# Substitutions in a nanobody designed against an MliC family protein

The target was an MliC family protein from *Ahrensia kielensis*.

Target sequence: MINQLPKIAYTAAMLGVLAGCESIDQEPSNARQFAQTTSVKIYKYTCNEGIPLTLRFEETGGNSFVTWTHDGFSGARLPQVRSGSGSRYAANGYEIHSKGNSVYLNLRGIVDNCRR

Starting nanobody, numbered sequentially rather than by an antibody scheme: QVQLVESGGGVVQPGRSLRLSCAASGSISRIAIMGWYRQAPGKQRELVASILVGDGITNYADSVKGRFTISRDNSKNTMYLQMNSLKPEDTAVYYCYATLLGDPDNPNRPSPRYWGQGTQVTVSS

In silico complex, binder last:
Amino acid sequence: MINQLPKIAYTAAMLGVLAGCESIDQEPSNARQFAQTTSVKIYKYTCNEGIPLTLRFEETGGNSFVTWTHDGFSGARLPQVRSGSGSRYAANGYEIHSKGNSVYLNLRGIVDNCRR
Amino acid sequence: QVQLVESGGGVVQPGRSLRLSCAASGSISRIAIMGWYRQAPGKQRELVASILVGDGITNYADSVKGRFTISRDNSKNTMYLQMNSLKPEDTAVYYCYATLLGDPDNPNRPSPRYWGQGTQVTVSS
Repeated sequence: MINQLPKIAYTAAMLGVLAGCESIDQEPSNARQFAQTTSVKIYKYTCNEGIPLTLRFEETGGNSFVTWTHDGFSGARLPQVRSGSGSRYAANGYEIHSKGNSVYLNLRGIVDNCRR
Repeated sequence: QVQLVESGGGVVQPGRSLRLSCAASGSISRIAIMGWYRQAPGKQRELVASILVGDGITNYADSVKGRFTISRDNSKNTMYLQMNSLKPEDTAVYYCYATLLGDPDNPNRPSPRYWGQGTQVTVSS
């Protein structure tokens, strides 16, 4: 029963942006400075029964991601996906939806609601 | 729908060891996480250690890393906390908990969490 096992991968594959290999030659100093410039915001929330949630929102090269720690467990970062309101991040059975100071999460069947 | 019964607490001198046990019964097939919190007098309850039931992946508070080990015997539905090199700062009521998978028919309800009654651990000379 694979979908009933909470699989939290902490493999921090440092996914360096390798795809833009030819852009390196054009503006090395500016590309290096902007390639190192990632917008990061860290927010801490309190969930049901006092469970702590930390969300690390990252914007890199026009793409948005979140890394999460819930109840001491962390997983692979999640890409932003389309939503009608707030910011929604989802992949592989993980979902985090941030709206204002509220967050809904479903981490492969572990569900919580959190606020800051 | 889950009952948790702790045992193994007591009074010990610094540097000694204790082993806590937590036996789970009831609707145990949906347990996703088991673990331990502790609460010292006048302090907030804090996570000590937890284990993902399926994968066996563990998590520890920094204050107990290297001294405490969480484990689970799936055949007995029992979780353990081996506490070595105990310090006076480890004095607290230790609570076993279990978090279940969410209910697919009510996807916005938080995953249920159940607690044991707590067992006192006192580390004093």

All structures and outcomes described here were predicted by computation, and none was tested in the laboratory.

## Y97R + R113L

The first mutant altered the binder's CDR3. Y97 had only grazed target D71, whereas R113 had formed a salt bridge with it and packed against target E49 and I51. The mutant ranked better than the starting design and became the reference. R97 now supplied the salt bridge, and L113 kept the packing. Position 97 may be better placed to present a positive charge to the aspartate, although the two substitutions were not separated.

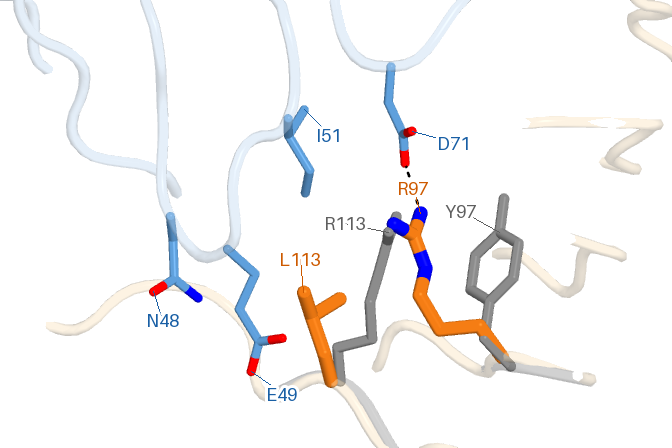
Y97R + R113L near target N48, E49, I51 and D71, with the old binder laid onto the new pose (old side chains gray, new ones orange, target residues blue). These views use one predicted model apiece and draw its polar contacts as dashes; only those that persist from model to model count as bonds in the text.

## D55W + G102N

In the reference, D55 of CDR2 had no stable target contact, and G102 of CDR3 shared a backbone hydrogen bond with target G109. Replacing both left computed binding about the same, and neither substitution was kept.

W55 found no steady partner, while N102 preserved the bond and packed against target G109 and V111. Contacts also changed elsewhere: binder N108 traded its hydrogen bond to target N113 for one to Y104, and binder P110 and W115 lost target N48 and E49, respectively. Gains and losses may have cancelled.

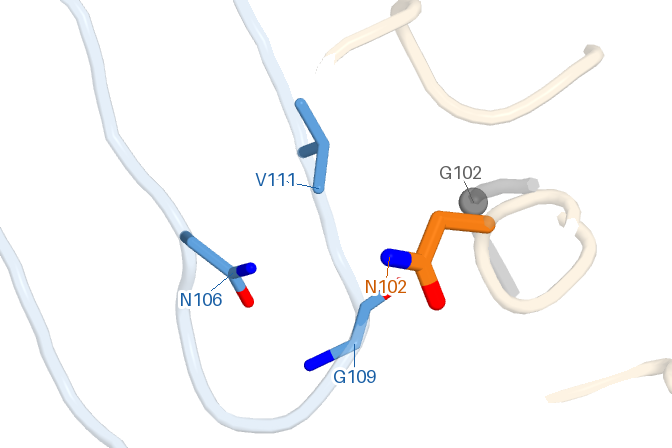
G102N with target N106, G109 and V111.

## L52I

L52 of CDR2, which rested on target F73, was changed to isoleucine. The mutant ranked level with the reference and was set aside. I52 lay against the same ring, as might be expected of a side chain of similar size and hydrophobicity.

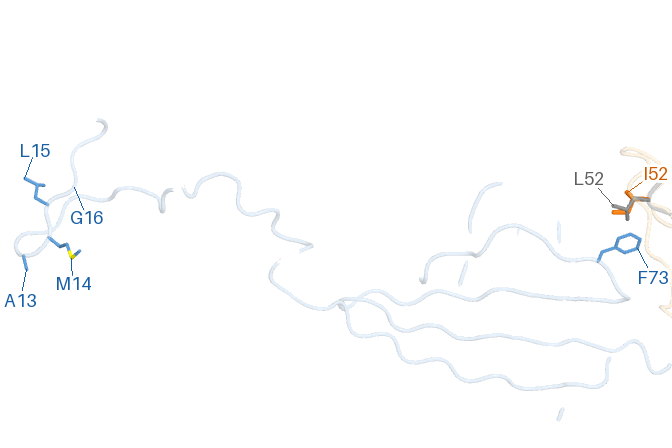
L52I with target F73 and A13 to G16.

## T58R + L101V

T58 of CDR2 had only brushed target F73, while L101 of CDR3 had packed against target G109. Together the substitutions were computed to be unfavorable, and the reference stood. The pose shifted, with R58 still marginal and V101 scarcely reaching G109. The shorter valine may have lost useful packing, though R58 could also have contributed. New contacts from binder R97 to target I51 and from binder S111 to the G109 backbone did not compensate.

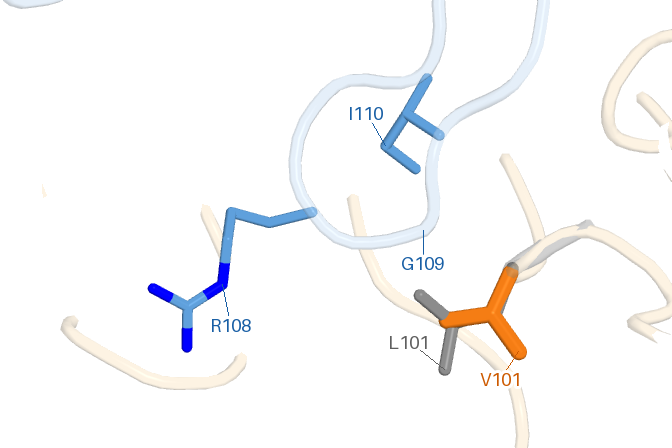
L101V with target R108, G109 and I110.

## R97H + P110Y

This mutant replaced binder R97, the salt-bridge partner of target D71, and binder P110, which lay against target N48. Computed binding went down sharply, and the pair was discarded. In a shifted pose, H97 hydrogen-bonded to D71, Y110 still met N48, and binder N108 lost its backbone bond to target N113. Exchanging arginine for a mostly uncharged histidine was a plausible cause, but its effect could not be distinguished from that of removing the proline.

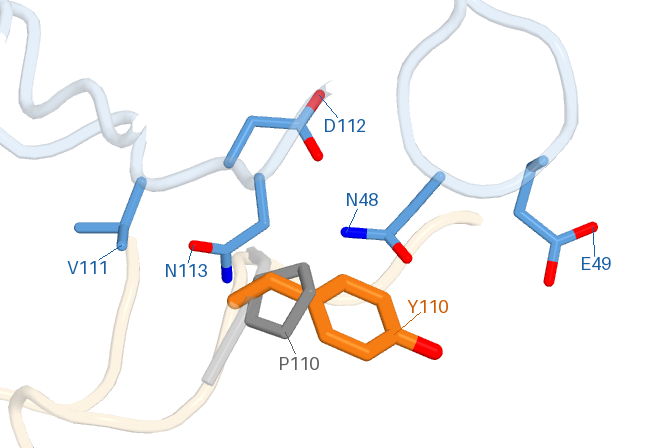
P110Y with target N48, E49 and V111 to N113.

## R97W

Binder R97, paired with target D71, was next changed on its own to tryptophan. The mutant ranked far worse and was rejected. It could not be placed reliably on the target, so its contacts were unknown. Tryptophan cannot form a salt bridge, and its rigid ring probably suited this acidic site poorly.

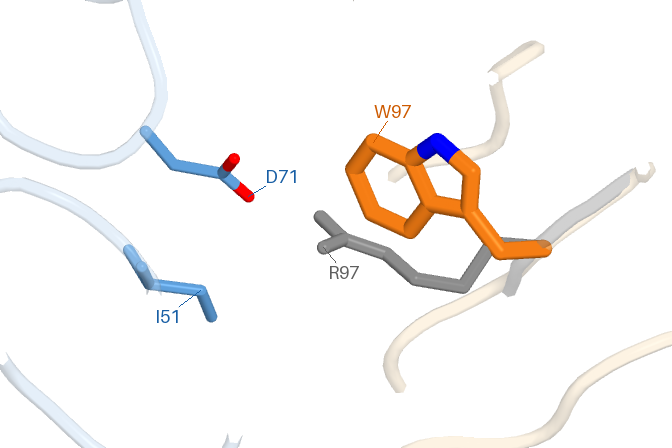
R97W, laid onto the earlier design's pose, with target I51 and D71.

## I57G

Glycine replaced I57 of CDR2, another side chain resting on target F73. The substitution was computed to be neutral and was not retained. G57 made only slight contact with the ring, which suggested that the isoleucine's packing had been dispensable.

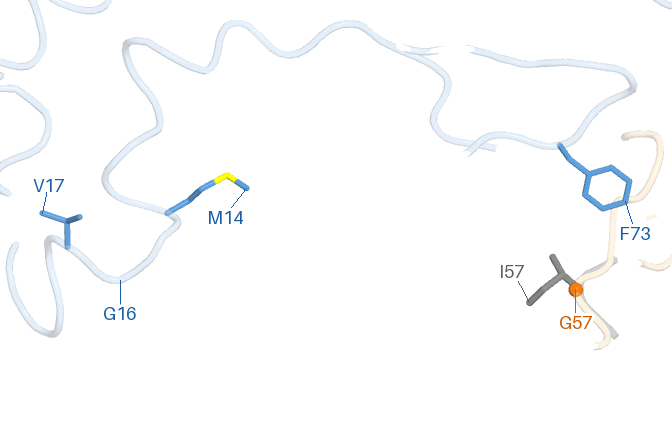
I57G with target M14, G16, V17 and F73.

## N59G

N59 of CDR2 had packed against target G72 and F73. With glycine there, the ranking hardly moved, and the reference was unchanged. G59 largely lost those contacts, and binder N108 lost its bond to target N113. However, the binder's framework residues Y37 and L47 now met target P52, with L47 also reaching D71, which may have offset the losses.

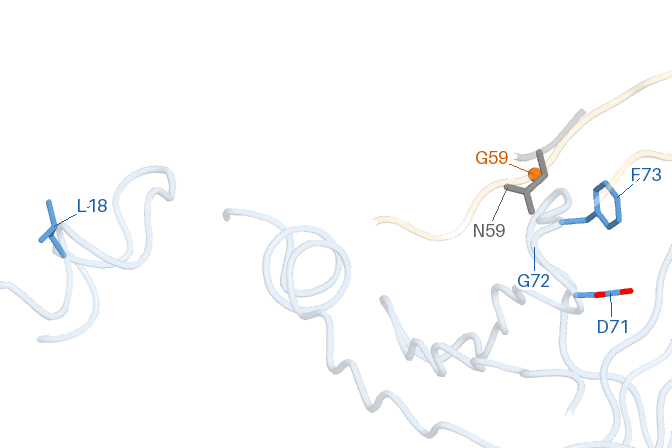
N59G with target L18, D71, G72 and F73.

## D55E

Binder D55, which lacked a steady partner on the target, was lengthened to glutamate. Computed binding stayed essentially the same, and aspartate was kept. The added reach brought no stable contact, presumably leaving the charge exposed to solvent.

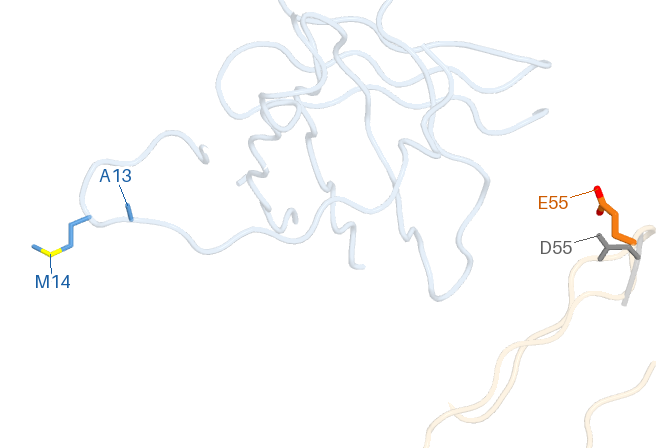
D55E with target A13 and M14.

## D55N

The same unengaged binder aspartate was then changed to asparagine, removing the charge while preserving the shape. This mutant ranked alongside the reference and was not carried forward. N55 also made no lasting contact, so charge at this position appeared to matter little.

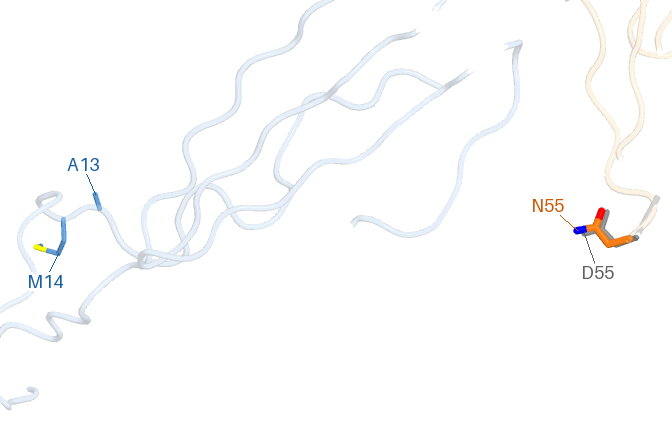
D55N with target A13 and M14.

## A32Y

A32 of CDR1, whose methyl group sat against target I110, was enlarged to tyrosine. The substitution was computed to be strongly unfavorable and was dropped. Y32 still packed against I110, so the contacts alone did not explain the result. There may have been too little room for an aromatic ring without strain.

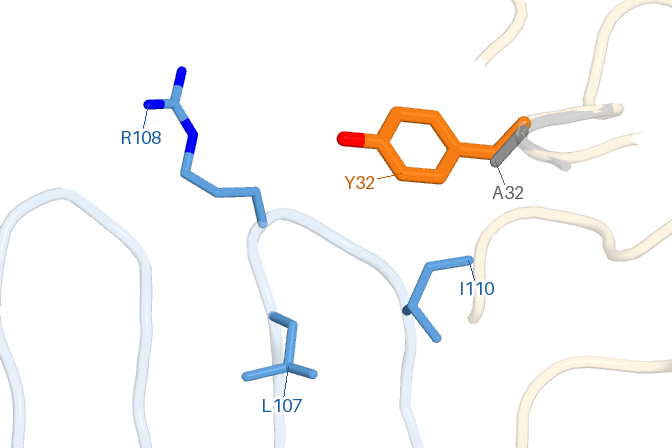
A32Y with target L107, R108 and I110.

## R109V

R109 of the binder's CDR3 had made only glancing contact with target V111 and N113. Valine left computed binding much as it was, and the reference remained. Binder V109 merely skimmed target V111, consistent with a peripheral side chain.

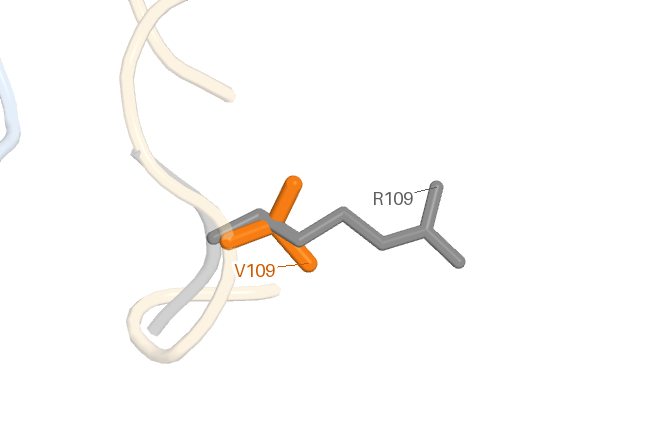
R109V, with no target residue near enough to be drawn.

## G102S

Binder G102, bonded through its backbone to target G109, was changed to serine. The mutant ranked about equally and was not adopted. S102 kept that bond, added another to the G109 backbone and packed against target V111. Binder S111 also gained a bond to G109, while binder I33 lost contact with target I110. As with asparagine at 102, extra contacts brought no evident benefit, suggesting that this position acted mainly through its backbone.

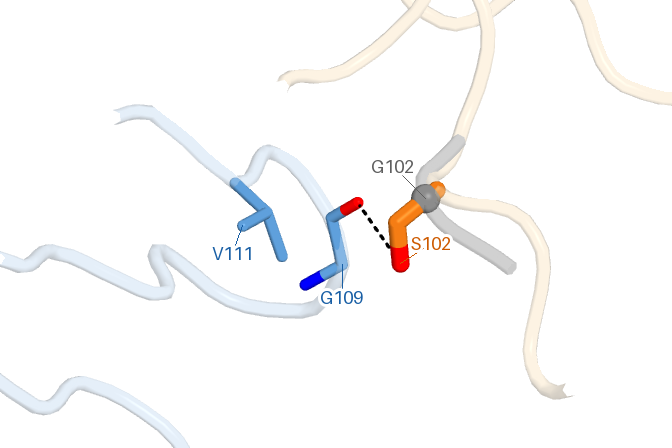
G102S with target G109 and V111.

## I51Y

The binder's I51, in CDR2, had been only marginally in contact with target F73. Tyrosine was computed to make no appreciable difference, so isoleucine stayed. Y51 engaged F73 no more closely, probably because this side chain was not directed into the interface.

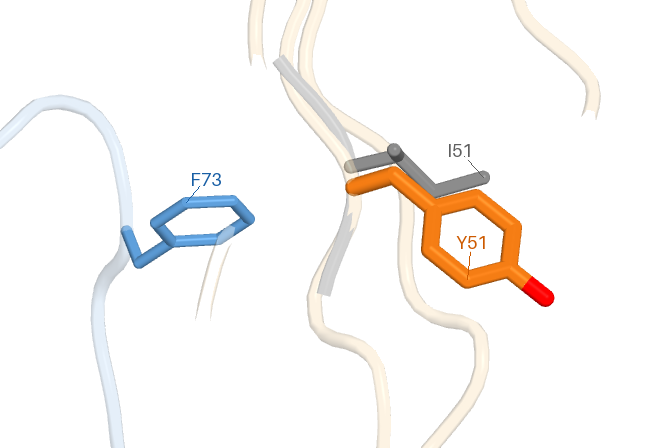
Binder I51Y with target F73.

## N59I

Binder N59, lying against target G72 and F73, was this time replaced by isoleucine. Computed binding went up, and the mutant became the reference, carrying Y97R + R113L with it. I59 packed against the same residues in a shifted pose. A branched hydrocarbon probably complemented the glycine and phenyl ring better than a polar amide did. This would also fit the neutral N59G result, if asparagine had contributed little to begin with.

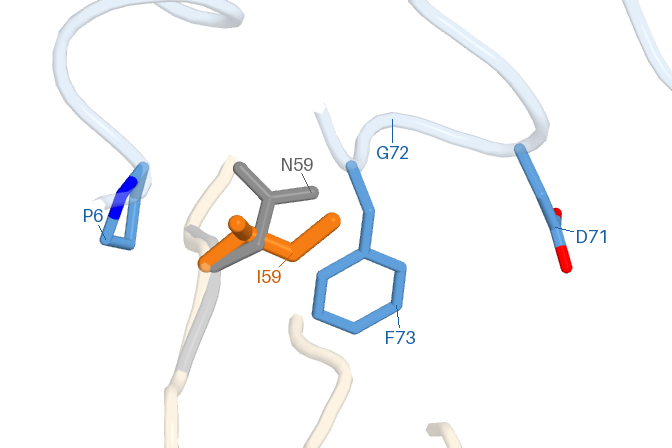
N59I with target P6, D71, G72 and F73, the old binder laid onto the new pose.

## R97N + P107F

In the new reference, binder R97 still paired with target D71, and P107 of CDR3 lightly touched target Y104 and V111. The double mutant ranked far worse and was discarded. F107 packed against Y104, but N97 had no stable target contact. Loss of the salt bridge was the likeliest explanation, since every mutant that gave up R97 fell steeply, although a cost from P107F could not be excluded.

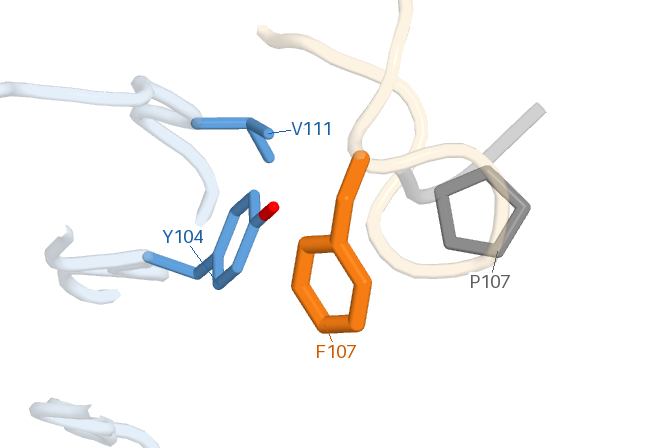
P107F with target Y104 and V111, the old binder laid onto the new pose.

## L52E

Binder L52, packed against target F73, was changed to glutamate. Computed binding was about unchanged, and leucine was retained. E52 still lay against the ring, perhaps through its methylene groups. Together with L52I, this suggested a position tolerant of varied chemistry.

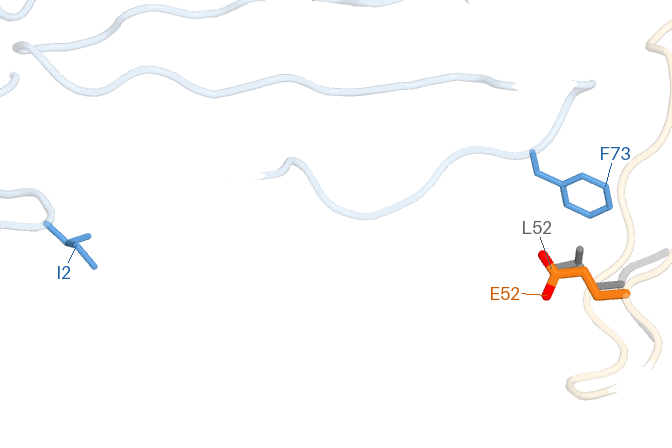
L52E with target I2 and F73.

## Y97R + R113L + N59I

The best design combined Y97R + R113L + N59I. It ranked far better than the starting nanobody, and its interface was predicted with confidence.

Final sequence: QVQLVESGGGVVQPGRSLRLSCAASGSISRIAIMGWYRQAPGKQRELVASILVGDGITIYADSVKGRFTISRDNSKNTMYLQMNSLKPEDTAVYYCRATLLGDPDNPNRPSPLYWGQGTQVTVSS

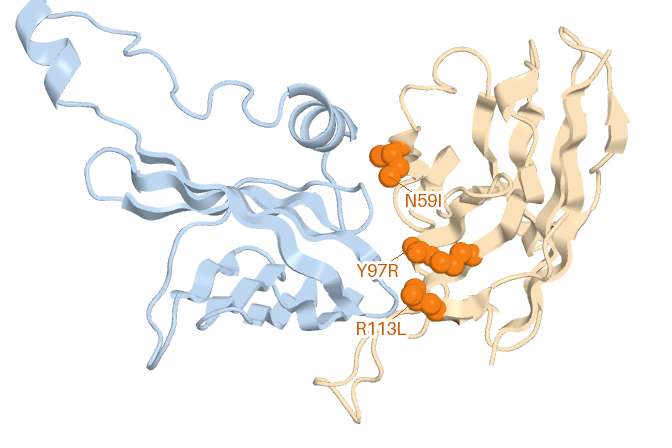
The final complex, with the target pale blue, the binder pale orange and side chains that differ from the start as orange spheres.

The predictions most clearly favored arginine at binder position 97, where a long, positively charged side chain could pair with target D71. They also favored hydrophobic isoleucine at 59 against target G72 and F73, with binder I33, S50 and L52 sharing the ring, and small alanine at 32 against target I110.

CDR3 supplied the remaining modelled packing, placing L101 on target G109, P110 on target N48, and L113 on target E49 and I51. The backbones of binder G102, N108 and S111 hydrogen-bonded to target G109, N113 and V111, respectively, and framework W115 bonded to target E49.

The changes to avoid, by these predictions, were removing R97, putting a bulky ring at 32 and, less certainly, shortening L101. The substitutions tried at binder positions 51, 52, 55, 57, 102 and 109 made little difference, even when they added contacts.